Reading the interface between a minibinder and a RelE/ParE toxin

The target is a bacterial RelE/ParE family toxin from a type II toxin-antitoxin system: MRIIWSPLAVDRASEIADYIAQDKPSAAEKWIDTVFSKVEQLKSSPEIGRIVPEIKDSQFRELIYGNYRIIYRIETKQISILTIRHGKQILPINEIRLQA

The starting binder has 78 residues: NNGPKRDAEPLYRLAKHAARGSKGPSRRTMRHLLRSAKSQGDLEQVIRELEEEIAKVKHPEERRILKEFLAEAKRMAQ

Backbone model:
Amino acid sequence: MRIIWSPLAVDRASEIADYIAQDKPSAAEKWIDTVFSKVEQLKSSPEIGRIVPEIKDSQFRELIYGNYRIIYRIETKQISILTIRHGKQILPINEIRLQA
Amino acid sequence: NNGPKRDAEPLYRLAKHAARGSKGPSRRTMRHLLRSAKSQGDLEQVIRELEEEIAKVKHPEERRILKEFLAEAKRMAQ
């Protein structure tokens, strides 16, 4: 399956990596490398992420890395990376569903 | 698959979105996006679409960001 990054997910990945880099550039590189590595696993194992509990729809899944949630959707021919959020943030469910 | 241009949501659209006033992807994020495109066989299509979009785009900042993506994509294709 193909991986498609939404504009929001790209912006979030860049923002978080830049935030980490203000403290420690090598940690930012490791963080972004790991995020992309985890997302790459979805090509062969789309259902490895758990169902997003707030959404209650098995198409919407998340990968967890530290305090970050990588929210994605399993579609017919692709996997869409929808956003990356800190675990303390309230998830905007309606907006995420509309991205689909 | 049947409508490749219609379904293409390739990285150039992400660069164009970033140029329109949201914070653009960092160079590290851009590099990773292009590696992902390469690993799924999309890199040459991304290059073609970037070249087409650069020819159409009028906003200088959008063009600059798209050219950065194109240059990196071409380096990865070598």
């Amino acid at each position: 399956m193909r991986i498609i990054w939404s504009p929001l997910a790209v912006d979030r990945a860049s923002e978080i990596a830049d935030y980490i880099a203000q403290d420690k550039p090598s940690a930012a590189e490791k963080w972004i490398d790991t995020v992309f590595s985890k997302v790459e696993q979805l090509k062969s194992s789309p259902e490895i992420g758990r169902i997003v509990p707030e959404i209650k729809d098995s198409q919407f899944r998340e990968l967890i890395y530290g305090n970050y949630r990588i929210i994605y959707r399993i579609e017919t021919k692709q996997i869409s990376i929808l956003t990356i959020r800190h675990g303390k943030q309230i998830l905007p469910i309606n907006e995420i569903r509309l991205q689909a | 698959n049947n409508g490749p241009k219609r379904d293409a949501e390739p990285l150039y659209r992400l660069a164009k979105h970033a140029a329109r006033g949201s914070k653009g992807p960092s160079r590290r994020t851009m590099r990773h996006l292009l590696r992902s495109a390469k690993s799924q066989g999309d890199l040459e299509q991304v290059i073609r679409e970037l070249e087409e979009e650069i020819a159409k785009v009028k906003h200088p900042e959008e063009r600059r960001i798209l050219k950065e993506f194109l240059a990196e994509a071409k380096r990865m294709a070598q």

The site on the target combines a strand carrying Ile3, Ile4 and Trp5 with helices bearing nonpolar Pro7, Val10, Ile32 and Phe36. Charged target residues, including Asp11, Asp18, Glu29, Asp33, Glu40 and Lys43, offer polar partners.

All structures and binding effects here are computed, not measured. Each candidate makes replacements in the baseline, the best binder so far.

Binder His32 packs against target Ile32 and Phe36 and hydrogen-bonds to Asp33, while binder Leu33 covers target Trp5, Val10 and Phe36. Is this binder improved by H32E and L33R? It appears not; predicted binding worsens greatly. No reliable pose emerges, plausibly because both new charges would face nonpolar surface.

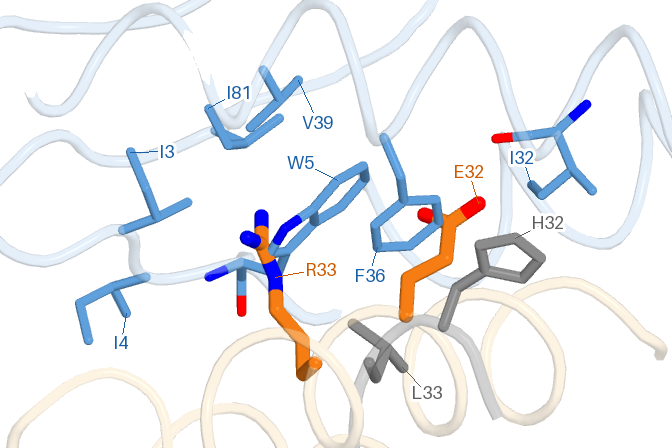
L33R and H32E, overlaid on the earlier pose near target Trp5, Ile32 and Phe36, with old side chains gray, new ones orange and target residues blue. In every panel, a dashed line is a polar contact in that particular model; the discussion ignores those that don't recur across predictions.

Binder Leu14 touches target Trp5, Ser6, Pro7 and Val10; Gln40 hydrogen-bonds to the backbone of target Ile3, and Asp42 pairs with target Arg2. What would you expect L14F, Q40K and D42L to do to binding? Probably weaken it, the prediction says. The pose is uncertain, but leucine cannot preserve a salt bridge.

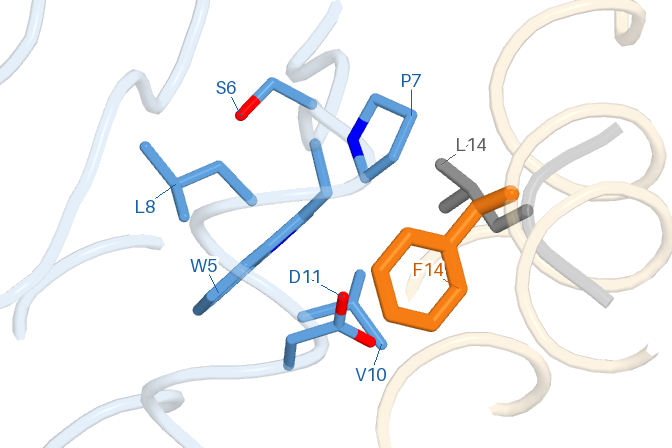
L14F, overlaid on the earlier pose near target Trp5, Pro7 and Val10.

Binder Leu14 sits on that same patch, Gly24 grazes target Ser14, and Pro25 meets target Val10. Do L14V, G24R and P25L compromise recognition? No, predicted recognition improves greatly, and this becomes the baseline. Val14 keeps target Pro7 and Val10, Leu25 touches Val10, and Arg24 has no steady partner. Elsewhere, binder Pro10 gains target Ile4, and Arg28 trades target Asp18 for Asp33. Replacing glycine and proline may steady the second helix, though no replacement is isolated.

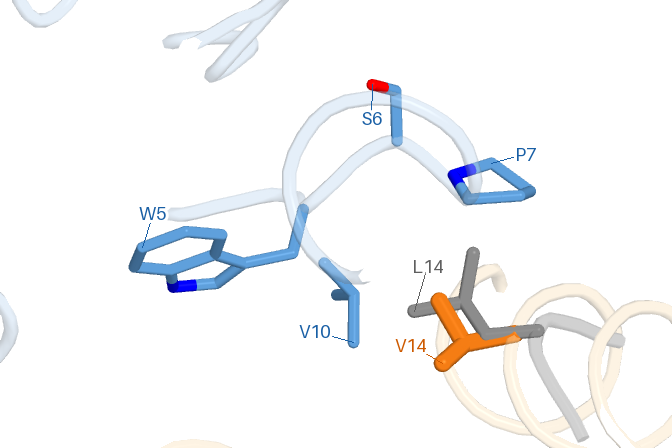
L14V beside target Trp5, Ser6, Pro7 and Val10.

Binder Arg6, in a loop, has no lasting contact, and Ser39 hydrogen-bonds to target Lys43. Do R6K and S39E help or harm? Neither, really; predicted binding is similar, so the baseline stays. Lys6 remains unengaged. Glu39 forms a salt bridge with target Lys43 but approaches Glu40, so attraction and repulsion may cancel.

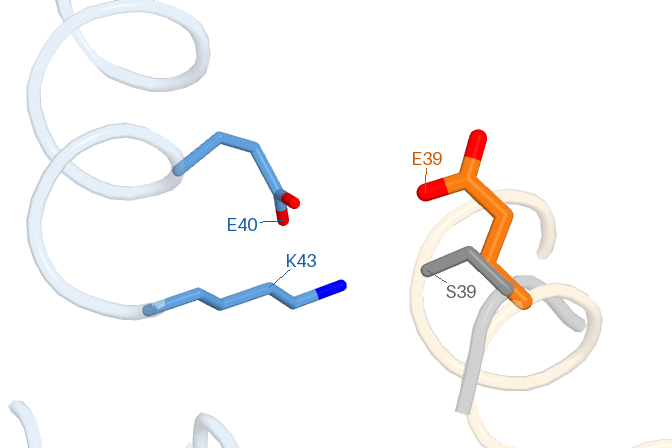
S39E beside target Glu40 and Lys43.

Binder His17 touches target Pro7 and hydrogen-bonds to Asp11; Leu33 covers target Trp5, Val10 and Phe36. Is the interaction likely to be reinforced by H17R and L33I? No, it is predicted to be severely undermined. Without a dependable pose, contacts cannot explain why.

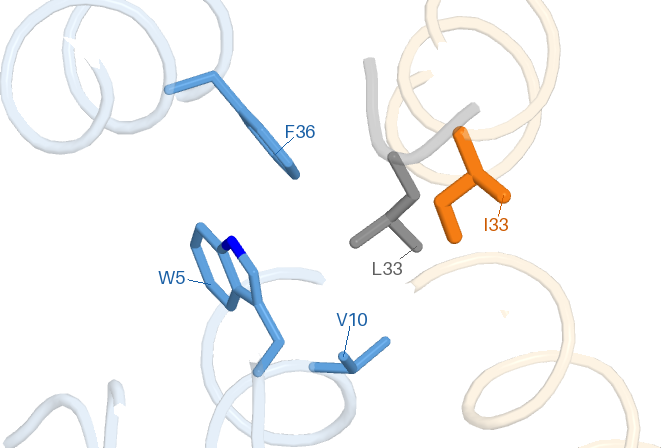
L33I beside target Trp5, Val10 and Phe36.

Binder Arg6 is unengaged, Arg13 grazes target Pro7, and Val14 touches target Pro7 and Val10. Do R6P, R13E and V14L raise binding? They don't; they lower predicted binding sharply. The pose shifts: Leu14 adds target Trp5, Pro6 brushes target Gln99, and Glu13 has no steady partner. Reversing a charge near an acidic surface may be costly here.

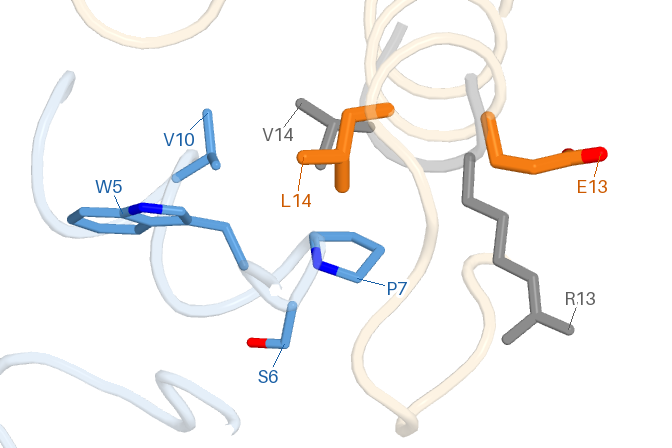
V14L and R13E near target Trp5, Pro7 and Val10.

Binder Ser36, in the second helix, hydrogen-bonds to target Glu40, while Arg6 lacks a partner. Is this binder improved by R6G and S36Y? It appears not; modelled binding is far worse. Tyr36 reaches target Ile3, but binder Gln40 loses that residue and Ser39 loses target Lys43. The ring may crowd out its neighbours.

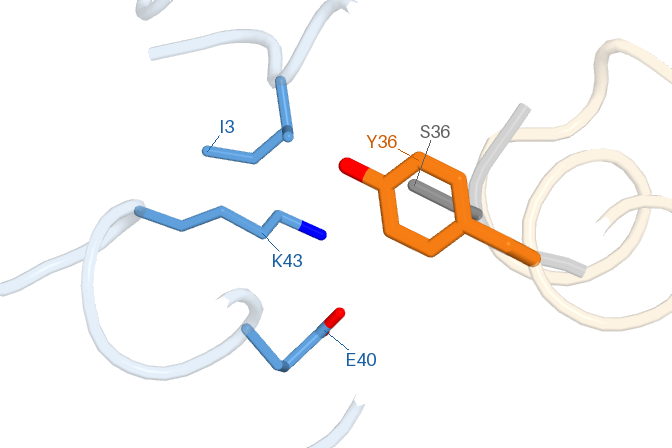
S36Y near target Ile3, Glu40 and Lys43.

With binder Arg13 skimming target Pro7 and Ser36 bonded to target Glu40, what would you expect from R13N and S36F? Much weaker binding is predicted. Asn13 is unengaged, and the new phenylalanine meets target Ile3, Phe36, Val39 and Glu40. The pose shifts, and binder Arg28 loses target Asp33. Again, bulk at position 36 may disturb more than it adds.

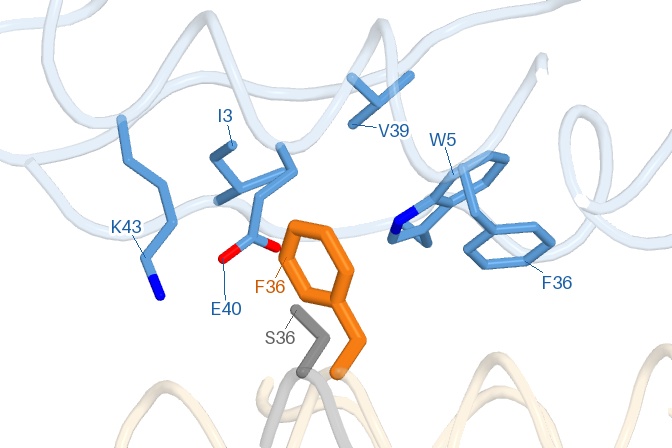
S36F among target Ile3, Phe36, Val39 and Glu40.

Binder Pro10 touches target Ile4, His17 engages target Pro7 and Asp11, and His32 engages target Asp33 and Phe36. Do P10I, H17Y and H32I compromise recognition? Yes, predicted recognition suffers badly. In a shifted pose, Ile10 meets target Trp5, Pro7 and Val10, Tyr17 meets target Ser14 and Asp18, and binder Ile32 keeps only target Phe36. Losing the histidines' hydrogen bonds may contribute.

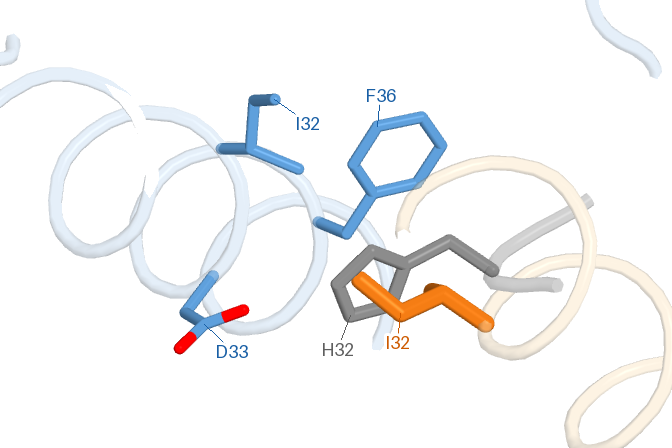
H32I beside target Ile32, Asp33 and Phe36.

Binder His17 bonds to target Asp11, while Leu25 and Leu33 share target Val10. Is the interaction likely to be reinforced by H17R, L25P and L33I? No, it is predicted to be heavily undermined. Arg17 pairs with target Asp11 and the other two keep their partners, yet the pose shifts and binder Thr29 loses target Phe36. Proline and beta-branched isoleucine may suit the second helix less well than leucine.

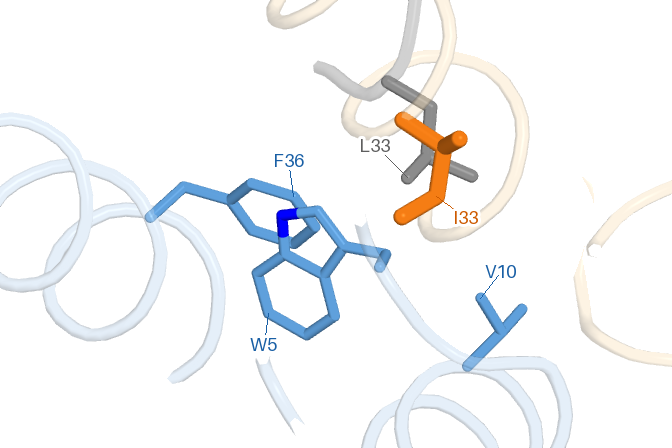
L33I against target Trp5, Val10 and Phe36.

Binder Arg6 has no steady partner, and Val14 touches target Pro7 and Val10. Do R6P and V14L raise binding? They do in the prediction, and both enter the baseline. The pose shifts, with Pro6 brushing target Ile4 and Leu14 touching only target Val10. Binder Arg13 now forms a salt bridge with target Asp11. The earlier candidate with this pair differed only by R13E, so that bridge may explain the contrast.

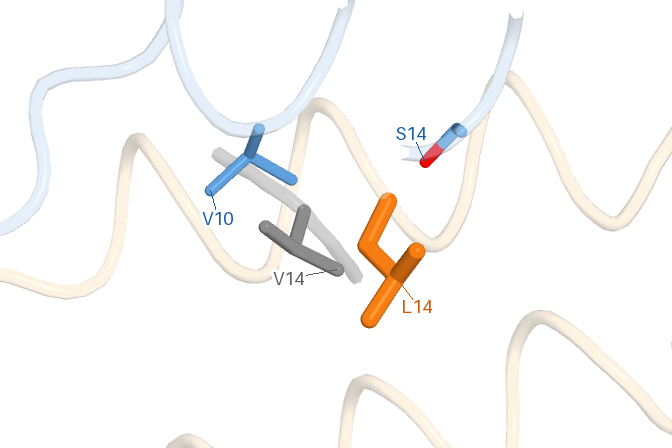
V14L near target Val10 and Ser14, with the old binder overlaid on the new pose.

Binder Glu9 now touches target Pro7, Leu14 meets target Val10, and Arg28 bridges target Glu29 and Asp33. Do E9Y, L14F and R28K help or harm? They harm predicted binding greatly. Tyr9 only skims the target strand, Phe14 keeps target Val10, and Lys28 retains just the salt bridge to target Asp33. Arginine's broader charged group may span both acids better, though its effect is not isolated.

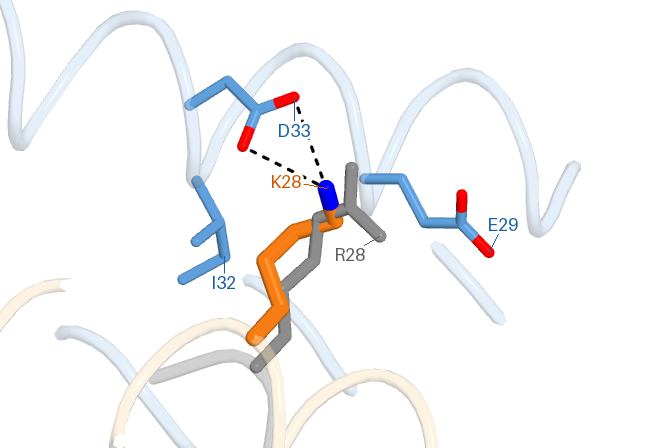
R28K beside target Glu29, Ile32 and Asp33.

Binder Asn2 grazes target Lys77, Leu25 now nestles among target Ala17, Ala28, Glu29 and Ile32, and Leu33 covers its usual patch. Is this binder improved by N2T, L25E and L33Y? It appears not; predicted binding worsens. Thr2 makes only glancing contacts, Glu25 approaches target Asp18, and Tyr33 keeps target Trp5 but loses Val10 and Phe36. Repulsion and poorer packing are both plausible causes.

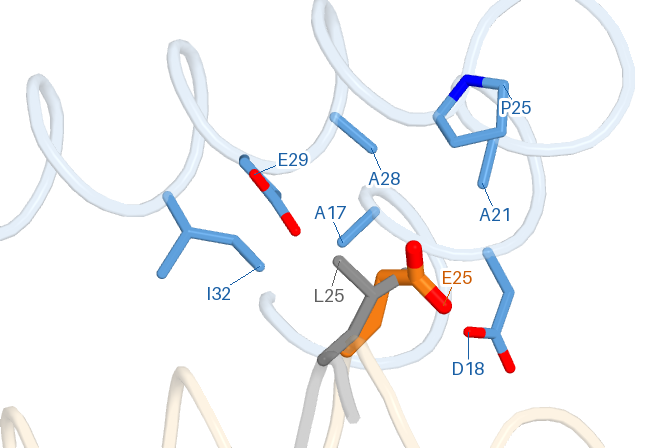
L25E among target Ala17, Asp18, Ala21 and Ile32.

Binder Gly21, in a loop, skims target Asp18, and Thr29 touches target Phe36. What would you expect G21E and T29M to do? Probably nothing; computed binding is about level, and the baseline stays. Met29 adds target Ala13 and Ile32, a gain perhaps offset by Glu21 sitting near target Asp18.

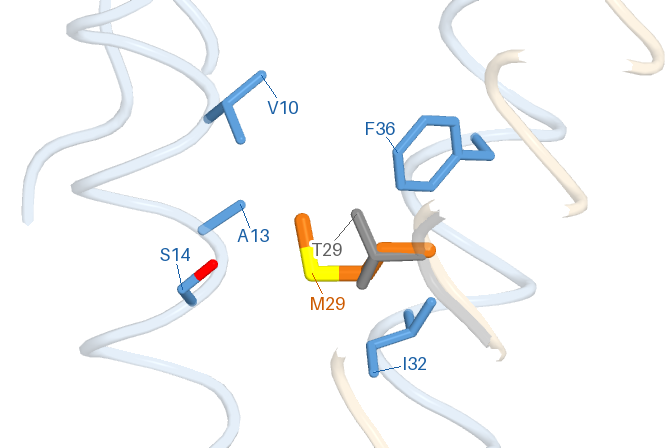
T29M near target Ala13, Ile32 and Phe36.

Binder Asp7 and Glu44 lack steady contacts, while Arg13 touches target Pro7 and pairs with Asp11. Do D7Y, R13E and E44D compromise recognition? No, predicted recognition improves, and all three enter the baseline. Tyr7 packs against target Ile4, and Asp44 stays unengaged. Glu13 sits near the like charge of target Asp11, but binder Arg20 takes over the salt bridge. That relay and the tyrosine packing may compensate for R13E.

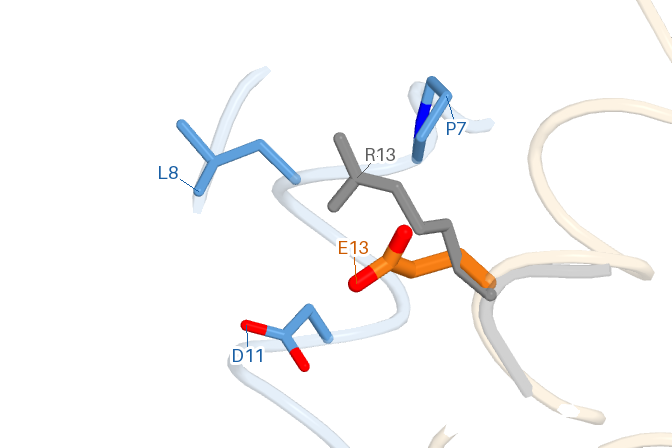
R13E beside target Pro7, Leu8 and Asp11.

Binder Leu25 rests on the patch around target Ala17 and Ile32, and Ser39 bonds to target Lys43. Is the interaction likely to be reinforced by L25H and S39E? No, it is predicted to be undermined. His25 keeps most partners but loses target Glu29, and Glu39 scarcely reaches target Lys43. Histidine may be too polar for this patch.

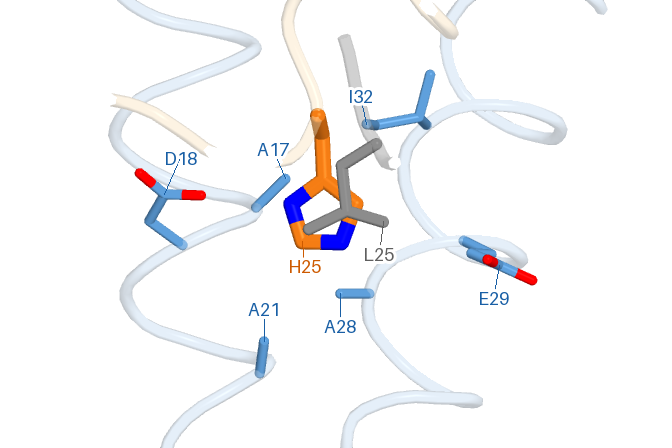
L25H among target Ala17, Ala28, Glu29 and Ile32.

The best design overall, predicted to bind far better than the start, carries R6P, D7Y, R13E, G24R, P25L and E44D: NNGPKPYAEPLYELAKHAARGSKRLSRRTMRHLLRSAKSQGDLDQVIRELEEEIAKVKHPEERRILKEFLAEAKRMAQ

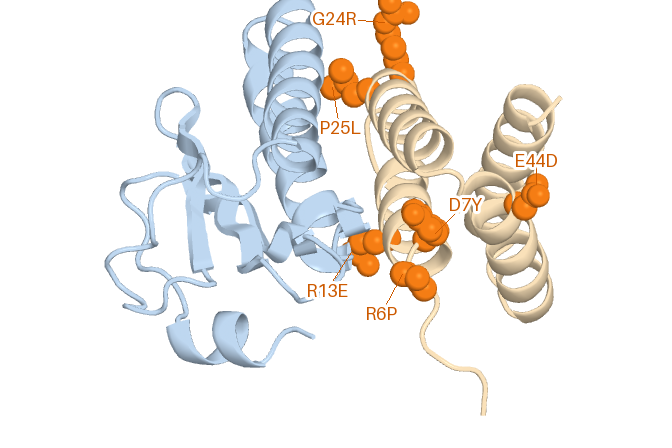
The final complex, with the target pale blue, the binder pale orange and side chains that differ from the start as orange spheres.

The predictions favor a nonpolar centre on the binder's second helix: Leu33 over target Trp5, Val10 and Phe36, and Leu25 against target Ala17, Ala28 and Ile32. The first helix extends this packing, with Tyr7 on target Ile4 and both Pro10 and Leu14 on target Val10.

Around that centre, they favor matched polar groups. Binder Arg20, Arg24 and Arg28 meet target acids, and His17 and His32 hydrogen-bond to target Asp18 and Asp33. Small binder serines at 36 and 39 engage target Glu40 and Lys43, Gln40 holds the backbone of target Ile3, and Asp42 pairs with target Arg2.

They disfavor candidates with aromatic bulk at binder positions 14 or 36, polar residues or proline at 25, or replacements of His17, Arg28, His32 or Leu33. Because replacements come in groups, these preferences are inferences, and position 13 shows that the cost of a charge can depend on its neighbours.